Designing a nanobody against a Microbacterium PIN domain nuclease

An aspartate at the end of a helix marked this site on the target, the PIN domain nuclease of a Microbacterium toxin-antitoxin system. Lying between a leucine and another aspartate, it offered hydrogen bonds right beside nonpolar surface. All structures and changes in binding described here were predicted by computation, not measured.

Target sequence: MTSFLLDTHVWLWMLDDNPRLRGRIRAIVQDESSDLHLSAASLWEISIKMHQGRLRLAGSTEEHLRDRLRVTRVSAVPIDASDAFAAGALPHHHADPFDRMIVTHARALKVPLLTADPRLAAYDVETVMD

Starting nanobody: QVQLVETGGGLVQAGGSLRLSCATSGFDISLYISGWYRQAPGKERELVASIGILGNTRYADSVKGRFTISRDNAKNTISLEMNSLKPDDTAVYYCNIRTFTGPRLNNWGQGTQVTVSS

Residues are numbered sequentially along each chain, not by an antibody scheme. At the start, the binder's CDR2 residues I53, L54 and N56 hydrogen-bonded to that aspartate, target D16. In its CDR3, R98 formed a salt bridge with target D17, and F100 lay among target M14, D17, L21, R26, V29 and Q30. Each mutant of the binder was made from, and compared with, the best design so far, called the reference.

1. N56L was predicted to boost binding. The asparagine had hydrogen-bonded to target D16, whereas leucine rested against both D16 and target N18, and the backbone of binder G55 gained a hydrogen bond to the aspartate. The binder thus seemed to widen its contact while still satisfying the acid. This mutant became the reference.

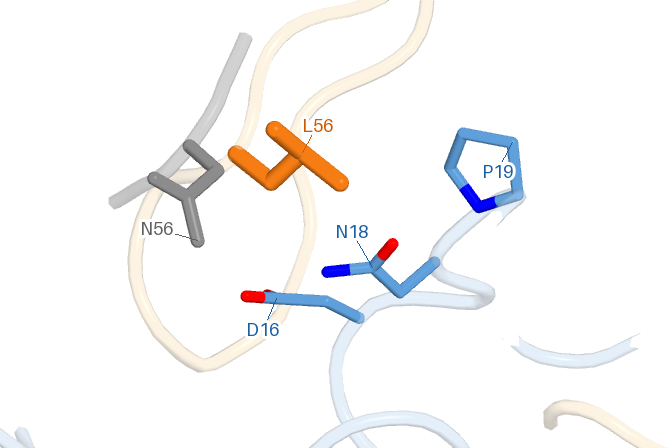
N56L beside target D16, N18 and P19, with the old side chain gray, the new one orange and target residues blue. Dashes in these pictures mark polar contacts in a single prediction; the text goes by what most predictions agree on, which may be fewer bonds.

2. With G52R/F100H, the modelled interaction got weaker. Arginine made fuller contact with target D16, but binder I53 lost a backbone hydrogen bond to target L15. Histidine formed hydrogen bonds with target V29 and Q30 while losing touch with target L21. Either crowding in CDR2 or a more polar ring in CDR3 could have been responsible.

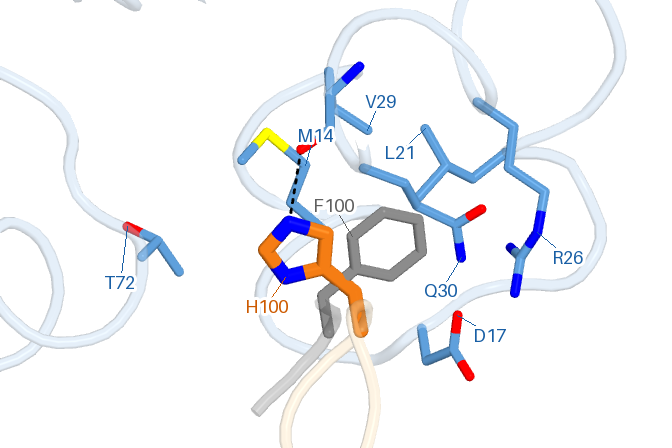
F100H among target M14, D17, L21, V29, Q30 and T72.

3. I53V strengthened the modelled interaction and was carried forward. Valine kept the backbone hydrogen bonds to target L15 and D16, although in this model it fell short of target R68. Binder Y32 and T99 now met target V71, suggesting that the smaller side chain let neighboring loops settle closer.

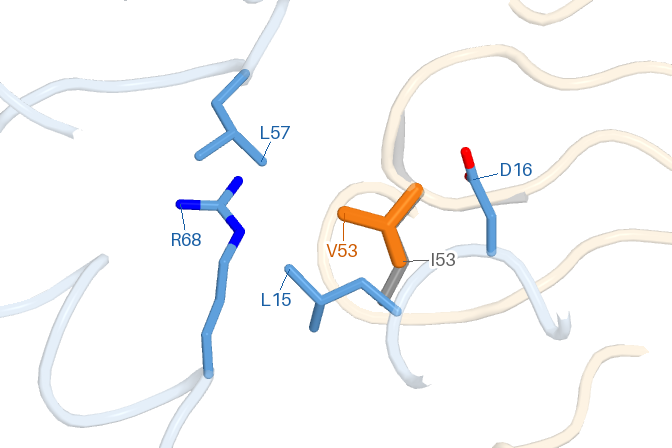
I53V with target L15, D16, L57 and R68.

4. V53R was predicted to diminish binding greatly. Valine had sat against target L15 with its backbone bonded to the helix end. The arginine mutant could not be placed reliably, so there were no new contacts to interpret. A long cation may have fitted poorly here, especially near target R68, and valine stayed.

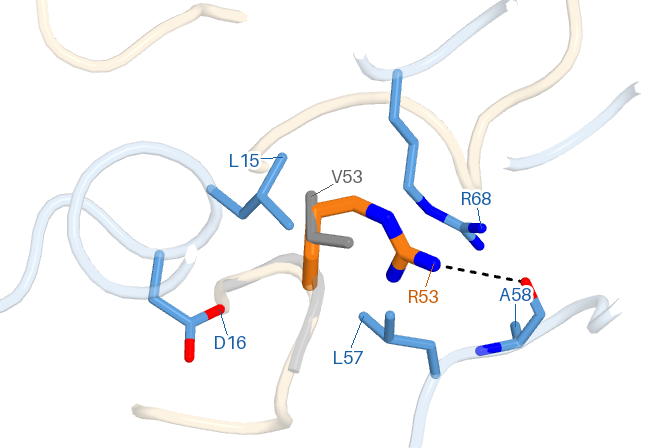
V53R near target L15, D16, L57, A58 and R68.

5. For R58Q/T101P, the modelled interaction grew stronger, and both edits entered the reference. Glutamine gave up a salt bridge with target D17, but kept the hydrogen bond to its backbone and touched target P19. Where threonine had only grazed the surface, proline nestled against target M14, V29 and T72. Its nonpolar ring may also have stiffened CDR3, although the shares of the two edits could not be separated.

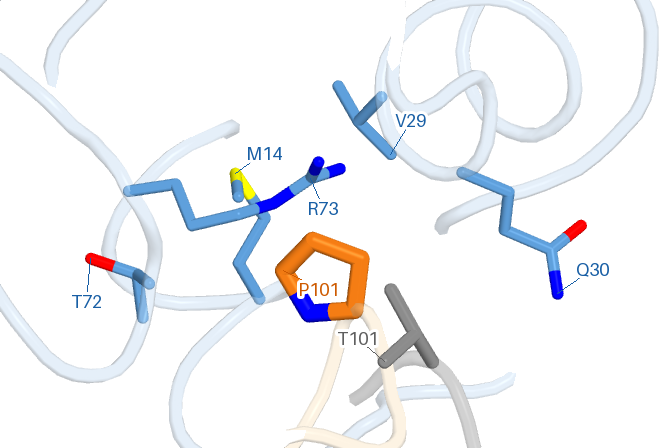
T101P with target M14, V29, Q30, T72 and R73.

6. R104S left predicted binding essentially unchanged and was not kept. The binder's arginine had lain against target R73, bringing like charges together, while serine made no lasting contact. Relief of repulsion may have been offset by lost packing.

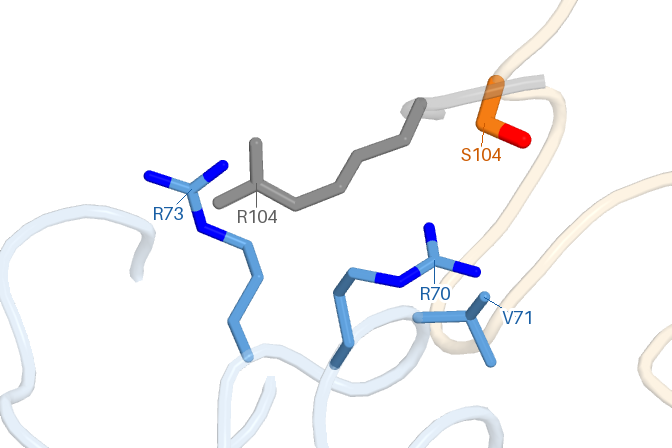
R104S near target R70, V71 and R73.

7. F100M made no appreciable difference to the modelled interaction. Methionine retained contact with target D17, L21, R26 and Q30, though not M14 or V29. A long, flexible nonpolar chain could apparently stand in for the ring, but the reference kept phenylalanine.

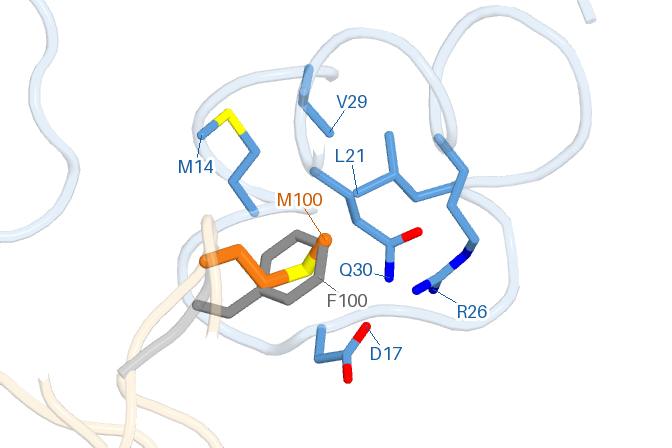
F100M among target M14, D17, L21, R26, V29 and Q30.

8. After Q58I, predicted binding was about the same, and glutamine remained. Isoleucine still touched target P19 but could not hydrogen-bond to the backbone of target D17. Binder V53 also lost its backbone bond to target L15. The contacts did not explain why these losses were tolerated.

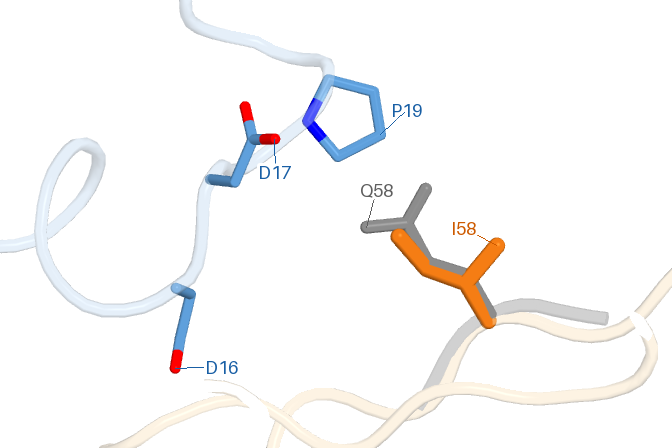
Q58I beside target D16, D17 and P19.

9. V53Y/F100W made the modelled interaction far weaker. Tyrosine preserved the backbone hydrogen bonds but exchanged target R68 for V71, and tryptophan lost target V29. In CDR1, binder L31 and I33 parted from target R68 and D16, respectively. The added bulk probably disturbed the seating of the loops, though neither edit could be blamed alone.

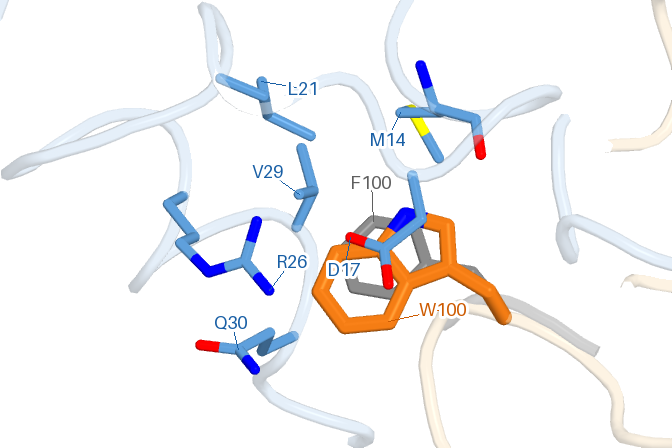
F100W among target M14, D17, L21, R26, V29 and Q30.

10. P103K/R104G was predicted to boost binding and became the reference. Proline had made no stable contact, whereas lysine lay along target T72 and R73, hydrogen-bonded to the backbone of target V29, and used its own backbone to bond to target R73. Glycine removed the like charge beside that arginine. Since removing this charge had been neutral in mutant 6, the lysine contacts were the likelier source of the gain, perhaps helped by glycine's flexibility.

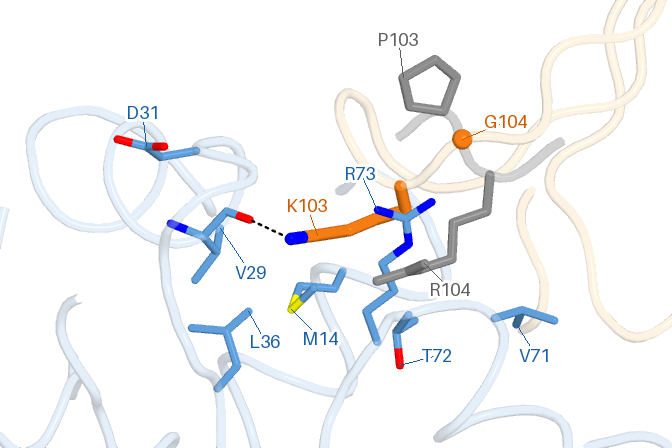
P103K/R104G, with the old binder laid onto the new pose, near target V29, D31, V71, T72 and R73.

11. L54R weakened the modelled interaction. Leucine had rested among target L12, L55 and L57. Arginine gained a salt bridge with target D16 and touched target L15, but let go of target L55 and L57. The charge pair apparently did not repay the loss of nonpolar contact in this leucine cluster.

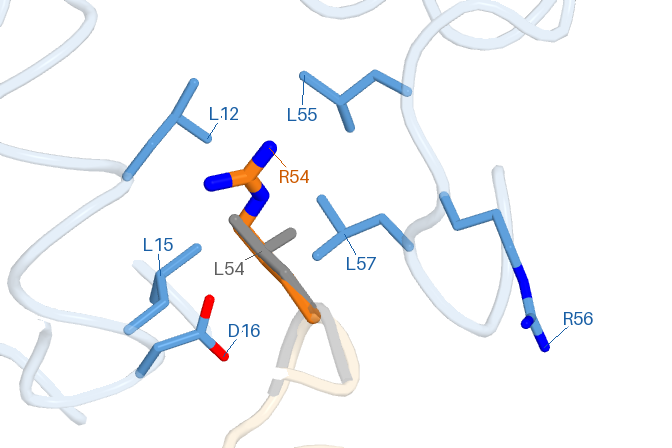
L54R with target L12, L15, D16, L55, R56 and L57.

12. The pair V53T/K103G was predicted to diminish binding. Threonine, similar in shape to valine, kept its contacts and added a hydrogen bond to the backbone of target L15. Glycine lost the lysine's hydrogen bonds and merely brushed target V71 and R73. That loss was the more visible cause, although burying a hydroxyl at binder position 53 might also have carried a cost.

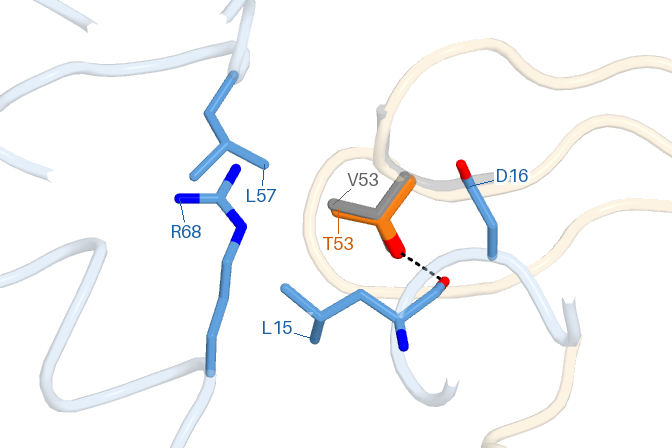
V53T with target L15, D16, L57 and R68.

13. With L54R/F100L, the modelled interaction became weaker. Arginine again lost target L55, this time without a salt bridge, and leucine failed to reach target L21, R26 and V29 as phenylalanine had. Binder K103 also lost its hydrogen bonds. Because L54R had been unfavorable alone, the effect of F100L remained uncertain.

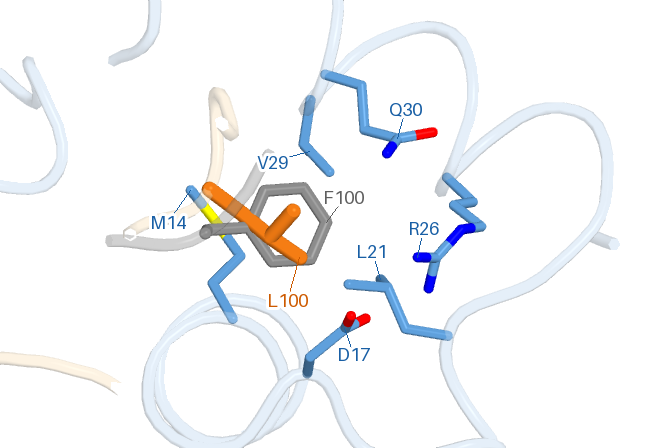
F100L among target M14, D17, L21, R26, V29 and Q30.

14. G55A neither boosted nor diminished predicted binding appreciably. Glycine had scarcely met target D16, and alanine found contact with target R56. There seemed to be room for a methyl group but little reward for it, and glycine was retained.

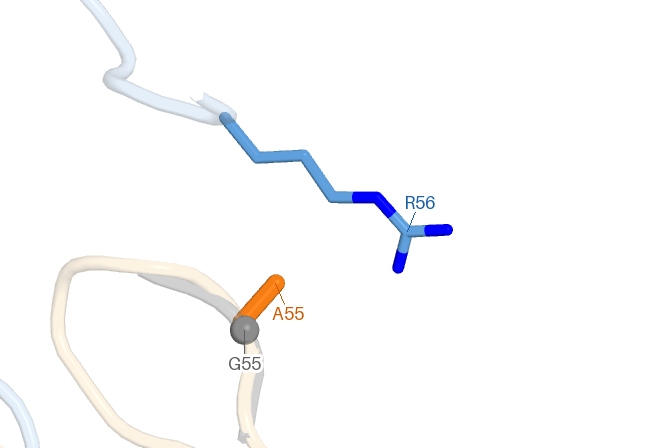
G55A beside target R56.

15. T99V/P101T diminished predicted binding. Valine touched target V71 just as threonine had. Binder P101, which in this reference leaned on target Q30, gave way to a threonine that only skimmed the surface. Binder K103 lost its hydrogen bonds to target V29 and R73 and met target E32. This was consistent with proline holding CDR3 in shape, although T99V may have contributed.

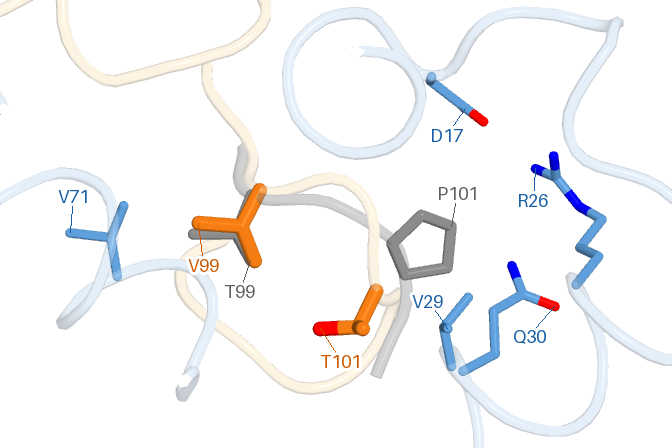
T99V/P101T near target D17, R26, V29, Q30 and V71.

The best design overall was mutant 10, which carried I53V/N56L/R58Q/T101P/P103K/R104G. Its complex was modelled with confidence, and its predicted binding was far stronger than that of the starting nanobody.

Final nanobody: QVQLVETGGGLVQAGGSLRLSCATSGFDISLYISGWYRQAPGKERELVASIGVLGLTQYADSVKGRFTISRDNAKNTISLEMNSLKPDDTAVYYCNIRTFPGKGLNNWGQGTQVTVSS

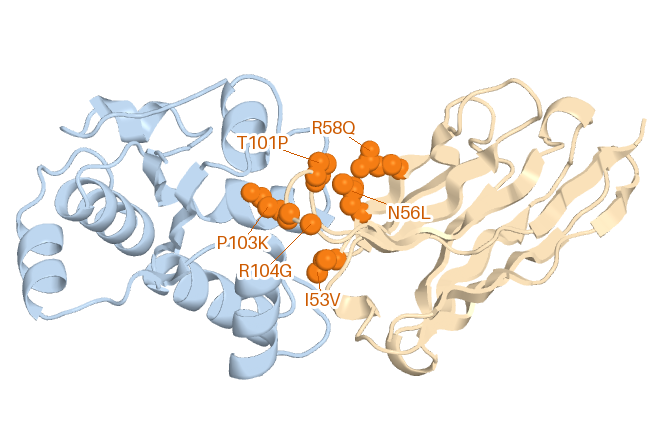
The final complex, with the target pale blue, the binder pale orange and side chains that differ from the start as orange spheres.

The predictions favored a binder whose CDR2 backbone, at positions 53 and 54, hydrogen-bonded to the helix end at target L15 and D16, with nonpolar side chains around it. Compact valine suited binder position 53, leucine at 54 suited the target's leucine cluster, and leucine at 56 covered target D16 and N18. Binder position 58 accepted glutamine or isoleucine, and 55 accepted glycine or alanine.

In CDR3, the favored binder retained R98, never itself edited, against target D17. It had phenylalanine or methionine at 100, proline at 101, and lysine at 103 followed by glycine, with the lysine reaching target V29, T72 and R73. The predictions disfavored arginine at binder position 53 or 54, despite the nearby acid. On the less certain evidence of paired edits, they also disfavored enlarging 53 and 100 together, placing arginine at 52 with histidine at 100, and giving up binder P101 or K103.